Target, a DUF2653 domain-containing protein from Paenibacillus: MRLSEQEIINAICMHLAERKQLQPTQIEVEMMWDEDYGFSAEVHSEGRSYIIIASTIKEAIARYMLTQHNVEVISEQIHLQLNEEIVADIIYN

Starting antibody Fv: VH: EVKLVESGGDLVKPGGSLKLSCAASGFTISNYWMSWVRQTPDKRLEWVATIFPGSGDTYYPDSVKGRFTISRDNAKNTLYLQIDSLKSEDTAIYFCARSDEDEGMDYWGQGTSVTVSS VL: DIVMTQSPATLSVTPGDRVSLSCRASQTIGSNFHWYQQKSHESPRLLIKFVSELQSGIPSRFSGSGSGSDFTLSINSVEPEDVGVYYCQNTLFARYTFGGGTKLEIK

Backbone model:
Amino acid sequence: MRLSEQEIINAICMHLAERKQLQPTQIEVEMMWDEDYGFSAEVHSEGRSYIIIASTIKEAIARYMLTQHNVEVISEQIHLQLNEEIVADIIYN
Amino acid sequence: EVKLVESGGDLVKPGGSLKLSCAASGFTISNYWMSWVRQTPDKRLEWVATIFPGSGDTYYPDSVKGRFTISRDNAKNTLYLQIDSLKSEDTAIYFCARSDEDEGMDYWGQGTSVTVSS
Amino acid sequence: DIVMTQSPATLSVTPGDRVSLSCRASQTIGSNFHWYQQKSHESPRLLIKFVSELQSGIPSRFSGSGSGSDFTLSINSVEPEDVGVYYCQNTLFARYTFGGGTKLEIK
Repeated sequence: MRLSEQEIINAICMHLAERKQLQPTQIEVEMMWDEDYGFSAEVHSEGRSYIIIASTIKEAIARYMLTQHNVEVISEQIHLQLNEEIVADIIYN
Repeated sequence: EVKLVESGGDLVKPGGSLKLSCAASGFTISNYWMSWVRQTPDKRLEWVATIFPGSGDTYYPDSVKGRFTISRDNAKNTLYLQIDSLKSEDTAIYFCARSDEDEGMDYWGQGTSVTVSS
Repeated sequence: DIVMTQSPATLSVTPGDRVSLSCRASQTIGSNFHWYQQKSHESPRLLIKFVSELQSGIPSRFSGSGSGSDFTLSINSVEPEDVGVYYCQNTLFARYTFGGGTKLEIK
């Protein structure tokens, strides 16, 4: 199964909104890839910005898979890829 | 009340190994970013390891990568740092610290002292 | 690695003085920046997070400002209990680096 960049952004917004007791629409996310730092996302929320790294992105995806698709996945099953956009491949095995 | 207590610091020879412990109370360590930060004799602070909430992914600076291993035992609510191939530059006070990913380290232990000497 | 450079290394002041401590990052780090206080024989204590957000229980005489790569910790009116070493911290990409510290002491 593959999540699009927009689906990953939605997962991050929902995850952080729950943790910070915000609405998902209060959170803006830009996915990034860097040769030195790998996959990350810039988050704008509450008048400031910060960076979340791949481990946080994967945690958000795992929660999204559970809540939206009723599927339990672990971090090792989630593979971020840089194609035409950033995507997440879910490997069941 | 949030509390962190480090232990296991010792005098060791170069090339040796040591395992540090950090007992946590007042919170569940698997819900937070847990880190080790050392303070060298010249009072500089250096981050050396982080273990992530939930997944338990680990992060290290290049200076210690391959020699340091952070881990946790969720049943004991205890964080560990395994230090292998000890070098004289590893001499420091080692603190465990709690953080959230996008915030500073809001709770620190009292530290445990490691001395590497021939 | 992002190098955090603090100045001055030592600051000697009189109680009641207004003081400023400087920290510069080797690249832009945005708001991924925090301040710590360490008193003699104690662990570091988080003072200010995200440049300017004062931690609960920290006196209002402390404030933080700056952006990008240049940051300042200000103490409006120094008190004797403020003696210690102040460290800045970068947290960008969870690759934490600390400044070398500024020692604040009373004349």

Residues labelled VH or VL belong to the antibody, and all others to the target. Numbering runs sequentially along each chain rather than following an antibody scheme.

The site centred on a target strand running from Arg48 to Ile53, with hydrophobic side chains at Tyr50, Ile51 and Ile53. Nearby helices supplied basic Arg19 and Lys20 and polar Ser55 and Thr56, and a loop supplied Tyr37. Every structure and binding outcome here was predicted by a computational model, not measured.

## Round 1: VH E101D

VH Glu101, in CDR-H3, formed a salt bridge with Arg19, packed against Ile52 and hydrogen-bonded to Thr56. All told, the E101D variant was predicted to bind about as well as the parent sequence. The shorter aspartate kept the salt bridge, lost the other contacts and lay near the like-charged Glu59. Retaining the charge pairing may have been enough.

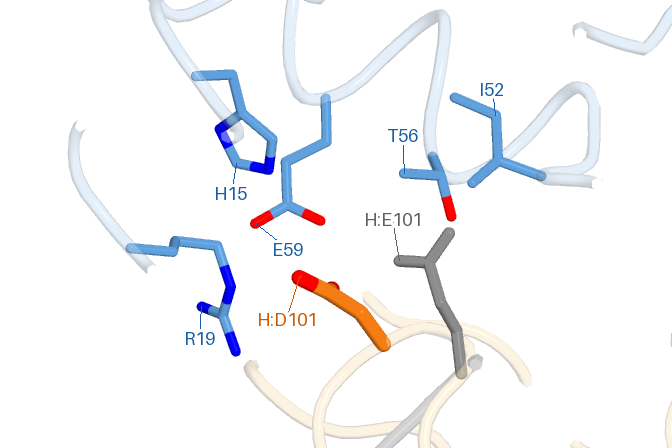
VH E101D, with the old side chain gray, the new one orange, and target residues including Arg19, Thr56 and Glu59 blue. The close-ups each come from a single predicted structure, whose polar contacts are dashed; some don't hold up in repeat predictions, and the text doesn't count them.

## Round 2: VH D57H

VH Asp57, in CDR-H2, hydrogen-bonded to Ser55. The consequence of D57H was a loss in predicted binding. The model could not place the complex reliably, so the cause was uncertain, though a bulkier imidazole may have been a poor substitute for the carboxylate.

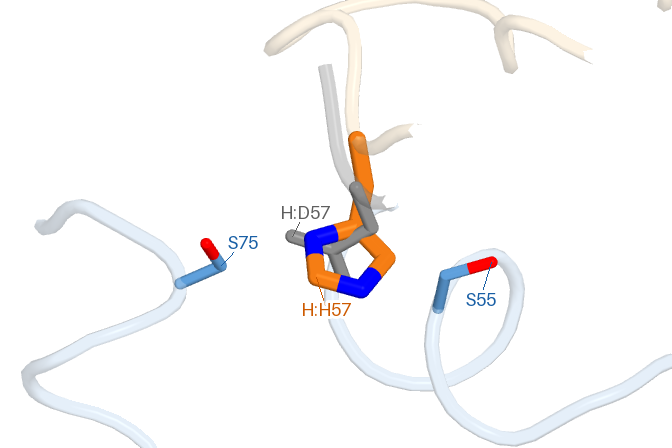
VH D57H beside Ser55 and Ser75.

## Round 3: VH E101F + VL F50D + VL F93W

VH Glu101 paired with Arg19, VL Phe50 in CDR-L2 lay against Arg48 and Tyr50, and VL Phe93 in CDR-L3 touched Tyr37, Ser40 and Ile51. According to the prediction, this variant bound worse than the parent sequence. No dependable pose emerged, and no single mutation could be blamed.

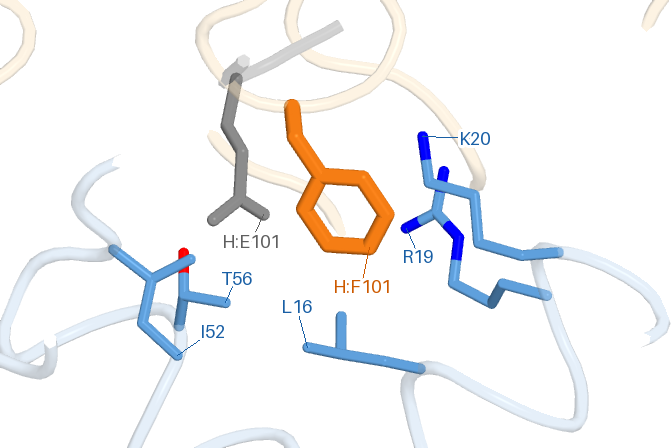
VH E101F near Arg19, Lys20 and Ile52.

## Round 4: VL F50P

The ring of VL Phe50 rested on Arg48 and Tyr50. With F50P in place, predicted binding fell. The binding geometry was unresolved, but proline restricts the backbone and may have distorted the loop.

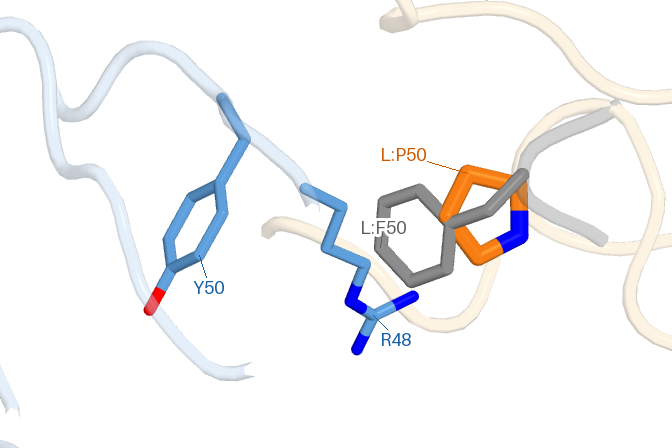
VL F50P with Arg48 and Tyr50.

## Round 5: VL R95L

VL Arg95, in CDR-L3, packed against Tyr37. Carrying R95L, the antibody was expected to be a weaker binder than the parent sequence. Its placement was uncertain. Arginine can lay its flat, charged end over an aromatic ring, which leucine perhaps could not imitate.

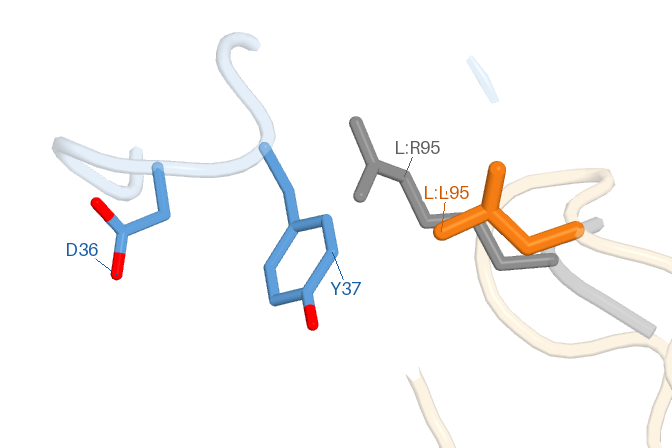
VL R95L near Asp36 and Tyr37.

## Round 6: VH W33Y + VH D57N + VL N32W

VH Trp33 in CDR-H1 touched Ile53, VH Asp57 bonded to Ser55, and VL Asn32 in CDR-L1 touched Tyr50. What the combination did, basically, was reduce predicted binding. It yielded no trustworthy structure from which to read a cause.

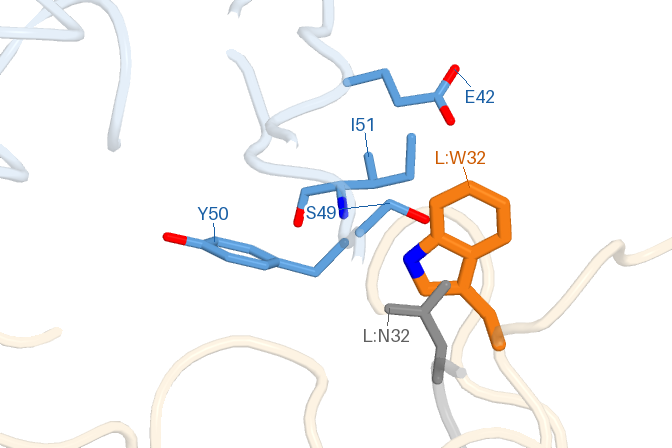
VL N32W among Glu42, Ser49, Tyr50 and Ile51.

## Round 7: VL N32Q

VL Asn32 packed on Tyr50 without hydrogen-bonding to the target. All told, the N32Q variant was predicted to bind more strongly, and it became the parent sequence. Glutamine kept the packing and added a hydrogen bond to the backbone of Ile51. Its extra methylene probably brought the amide within reach of the strand.

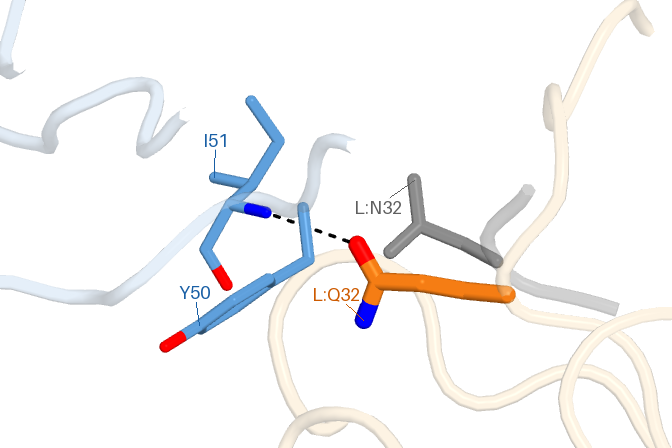
VL N32Q beside Tyr50 and Ile51.

## Round 8: VH E101S + VH D102N + VH E103D

In the new parent sequence, VH Glu101 touched Ile52 and bonded to Thr56 and the Ile53 backbone. VH Asp102 paired with Lys20 and touched Tyr50, while VH Glu103 paired with Lys20 and Arg48. The computed consequence of mutating all three was weaker binding.

VH Ser101 made no lasting contact, VH Asn102 kept only Tyr50, and VH Asp103 kept only Lys20. Although VH Trp33 gained packing on Arg19, stripping acidic groups from a loop facing basic residues probably cost more.

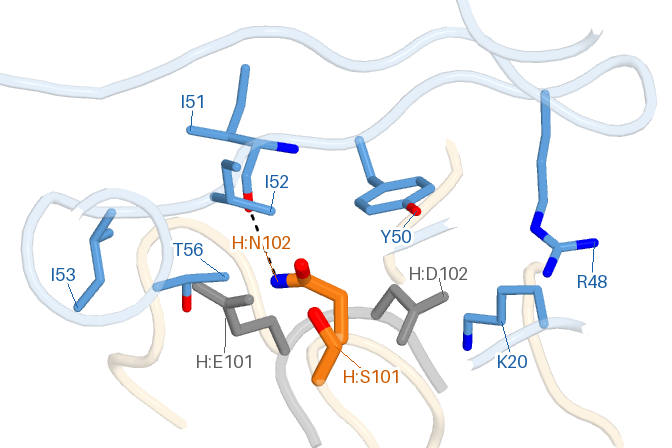
VH E101S + VH D102N with target residues including Lys20, Tyr50 and Thr56.

## Round 9: VH E103Q

VH Glu103 formed salt bridges with Lys20 and Arg48. According to the prediction, E103Q bound much like the parent sequence, which was retained. Glutamine only grazed Ile51, and VH Asp102 lost its Tyr50 packing. These particular salt bridges therefore seemed dispensable.

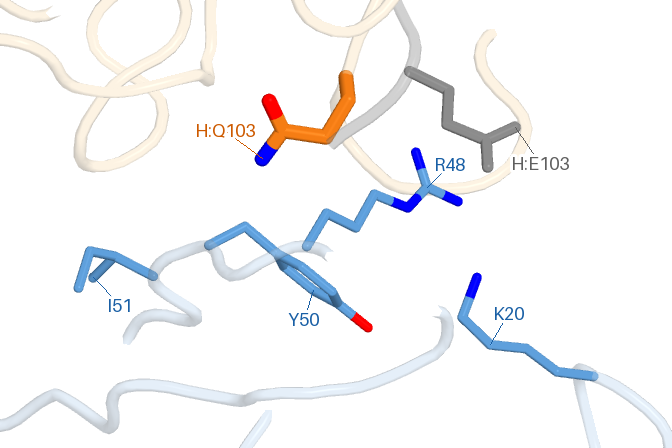
VH E103Q with Lys20, Arg48, Tyr50 and Ile51.

## Round 10: VL F50G

VL Phe50 still lay against Arg48 and Tyr50. With F50G in place, predicted binding stayed about level, and the mutation was not kept. Glycine hardly touched Arg48, which lost its salt bridges to VH Glu103 and VL Glu53 but gained a hydrogen bond to the VH Asp102 backbone. The ring was apparently not essential, suggesting that proline had done more than remove it.

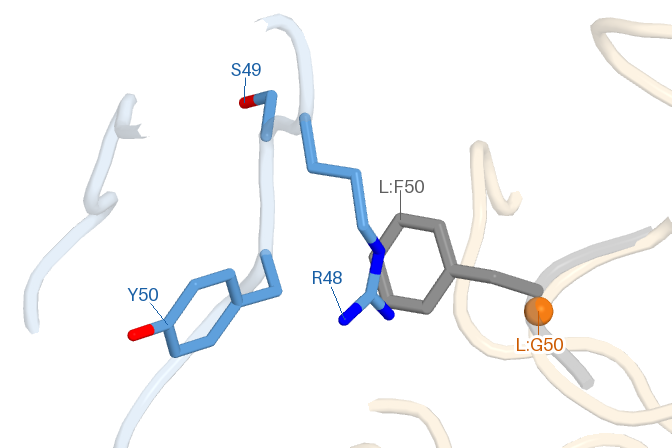
VL F50G beside Arg48, Ser49 and Tyr50.

## Round 11: VL A94M

VL Ala94, in CDR-L3, offered only a methyl group to Ile53. Carrying A94M, the antibody was predicted to be a stronger binder, and this became the parent sequence. Methionine touched the same residue, and its long, flexible side chain probably covered that hydrophobic surface more fully. Elsewhere, the VH Asp102 backbone bonded to Arg48, and VH Glu103 lost Lys20.

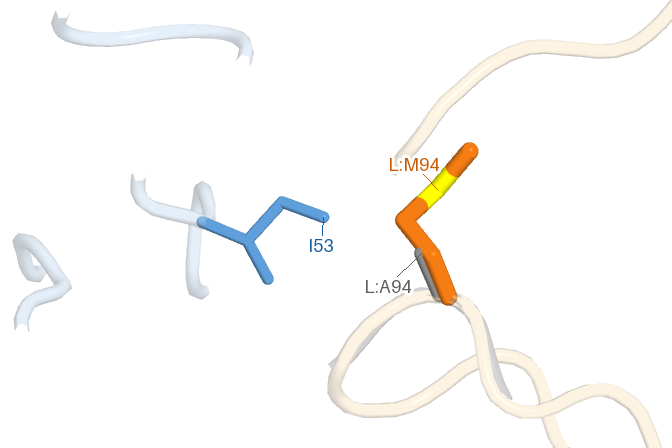
VL A94M next to Ile53.

## Round 12: VH P53T

VH Pro53, in CDR-H2, only brushed Glu59. What P53T did, basically, was leave predicted binding as it was, so the parent sequence stood. Threonine hydrogen-bonded to Glu59, while VL Phe93 lost contact with Ile53. The gain and loss may have cancelled.

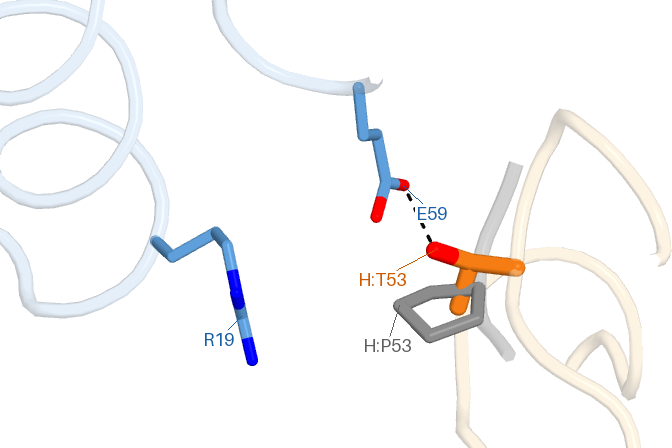
VH P53T near Arg19 and Glu59.

## Round 13: VH Y59L

VH Tyr59, in CDR-H2, packed on Ile53 and hydrogen-bonded to Ser55. All told, the Y59L variant bound more weakly in the model. Leucine made no stable contact, and CDR-H3 lost salt bridges to Arg19 and Arg48. Tyrosine probably suited this boundary because it offered a ring to the isoleucine and a hydroxyl to the serine.

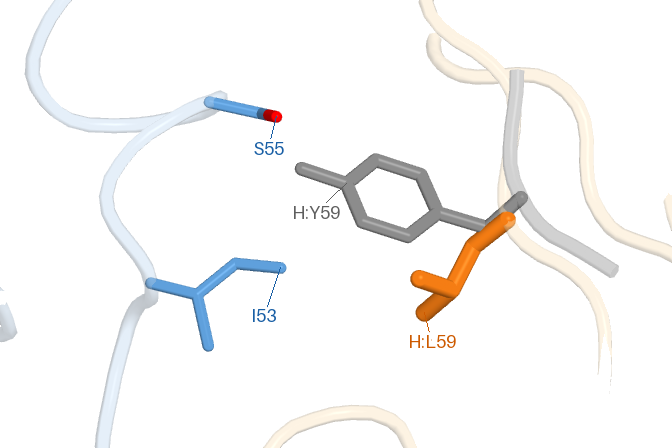
VH Y59L with Ile53 and Ser55.

## Round 14: VH G54K

VH Gly54, in CDR-H2, made only marginal contact with Glu59. For complex formation, G54K meant a predicted loss. Lysine formed no salt bridge and remained just as peripheral. The contacts did not explain the result, though the loop may have needed glycine's backbone freedom.

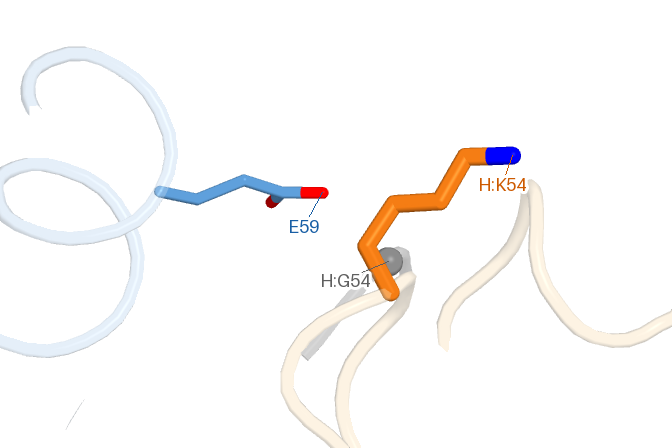
VH G54K near Glu59.

## Round 15: VH W33Y + VH D57S + VL F93M

VH Trp33 now packed on Arg19, VH Asp57 bonded to Ser55 and Ser75, and VL Phe93 touched Tyr37, Ile51 and Ile53. According to the prediction, the variant bound worse than the parent sequence.

VH Tyr33 bonded to Thr56 and VL Met93 kept its predecessor's partners, but VH Ser57 lost steady contact and VL Arg95 left Tyr37. The lost serine bonds were one plausible cause, consistent with round 2 but not isolated here.

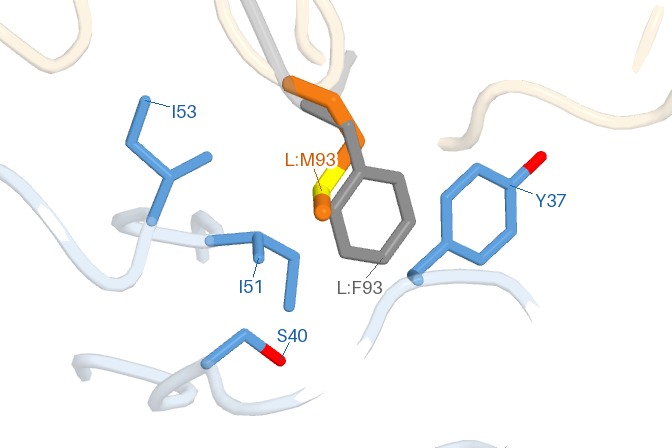
VL F93M among Tyr37, Ser40, Ile51 and Ile53.

## Round 16: VH P53F + VL F50I + VL F93I

VH Pro53 skimmed Glu59, VL Phe50 touched Arg48 and Tyr50, and VL Phe93 lay against Tyr37, Ile51 and Ile53. With these mutations in place, computed binding fell.

VH Phe53 reached His15, Arg19 and Glu59, and VL Ile93 kept the existing contacts. VL Ile50 lost Tyr50, and the VH Asp102 backbone lost Arg48. Those losses may have outweighed the added packing, but the mutations' effects could not be separated.

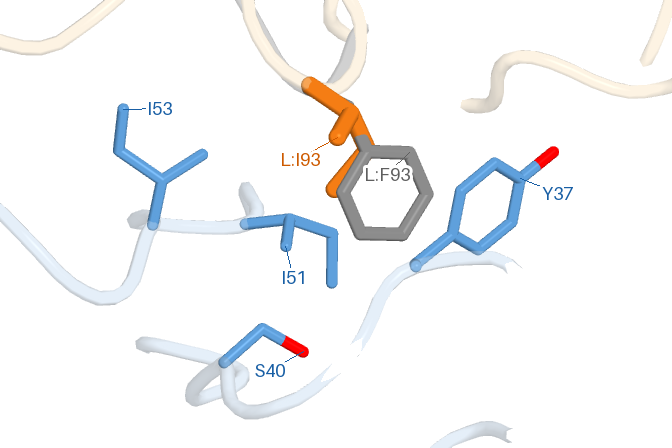
VL F93I with Tyr37, Ser40, Ile51 and Ile53.

## Round 17: VL F50L

VL Phe50 spanned Arg48 and Tyr50. Carrying F50L, the antibody was predicted to be a far weaker binder than the parent sequence. Leucine touched only Arg48, and VH Asp102 lost both its salt bridge and its backbone bond to that arginine. Since glycine had been tolerated in an earlier parent sequence, losing the ring seemed an incomplete explanation. A branched side chain may have disturbed the arrangement around Arg48.

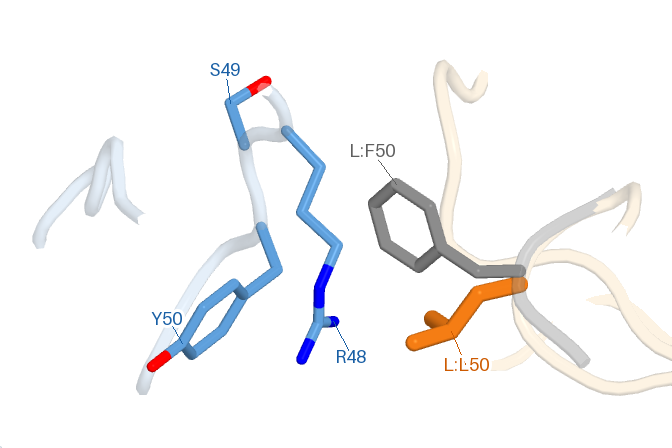
VL F50L near Arg48, Ser49 and Tyr50.

## Round 18: VL G30L + VL S31D + VL F93Y

VL Gly30 and VL Ser31, in CDR-L1, had no steady contact with the target, while VL Phe93 touched Tyr37, Ile51 and Ile53. What the combination did, basically, was boost predicted binding, and it was carried forward.

VL Leu30 packed on Glu42, Ser49, Tyr50 and Ile51. VL Asp31 lay against Arg48 and hydrogen-bonded to Ser49, including a backbone-to-backbone bond. VL Tyr93 touched Tyr37, Ser40 and Ile51. Closer engagement of the strand by CDR-L1 was a likely reason for the gain, although no mutation was tested alone.

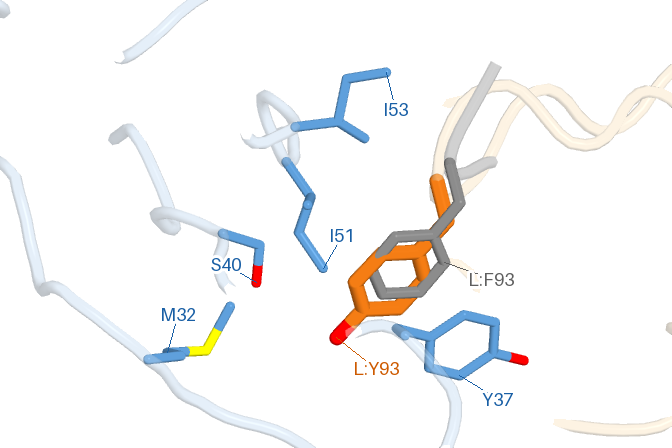
VL F93Y among Met32, Tyr37, Ser40, Ile51 and Ile53.

## The final design

The best design overall came from round 18: VH: EVKLVESGGDLVKPGGSLKLSCAASGFTISNYWMSWVRQTPDKRLEWVATIFPGSGDTYYPDSVKGRFTISRDNAKNTLYLQIDSLKSEDTAIYFCARSDEDEGMDYWGQGTSVTVSS VL: DIVMTQSPATLSVTPGDRVSLSCRASQTILDQFHWYQQKSHESPRLLIKFVSELQSGIPSRFSGSGSGSDFTLSINSVEPEDVGVYYCQNTLYMRYTFGGGTKLEIK

It carried VL G30L + S31D + N32Q + F93Y + A94M, with VH unchanged. It was predicted to bind far better than the starting antibody, with moderate confidence in the modelled interface.

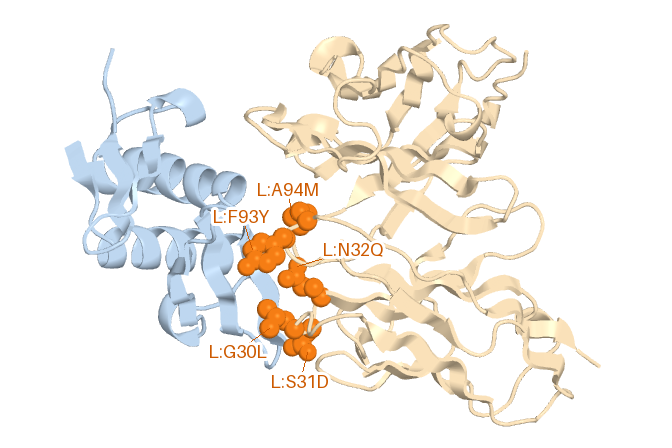
The final complex, with the target pale blue, the antibody pale orange and the mutated side chains as orange spheres.

## What the target wanted

The predictions favored close coverage of the strand from Arg48 to Ile53. Glutamine at VL 32 reached its backbone, and methionine at VL 94 supplied a larger hydrophobic partner for Ile53. Hydrophobic leucine at VL 30, polar aspartate at VL 31 and aromatic tyrosine at VL 93 were favored as a set.

Around the strand, the predictions favored keeping acidic residues at VH 100 to 102 facing Arg19 and Lys20, VH Asp57 and VH Tyr59 bonding to Ser55, and VL Arg95 against Tyr37. The charge at VH 103 appeared optional, and VL 50 accepted phenylalanine or glycine.

The changes to avoid, by these predictions, were proline or especially leucine at VL 50, lysine at VH 54, histidine at VH 57, leucine at VH 59 or VL 95, and removing several CDR-H3 charges at once.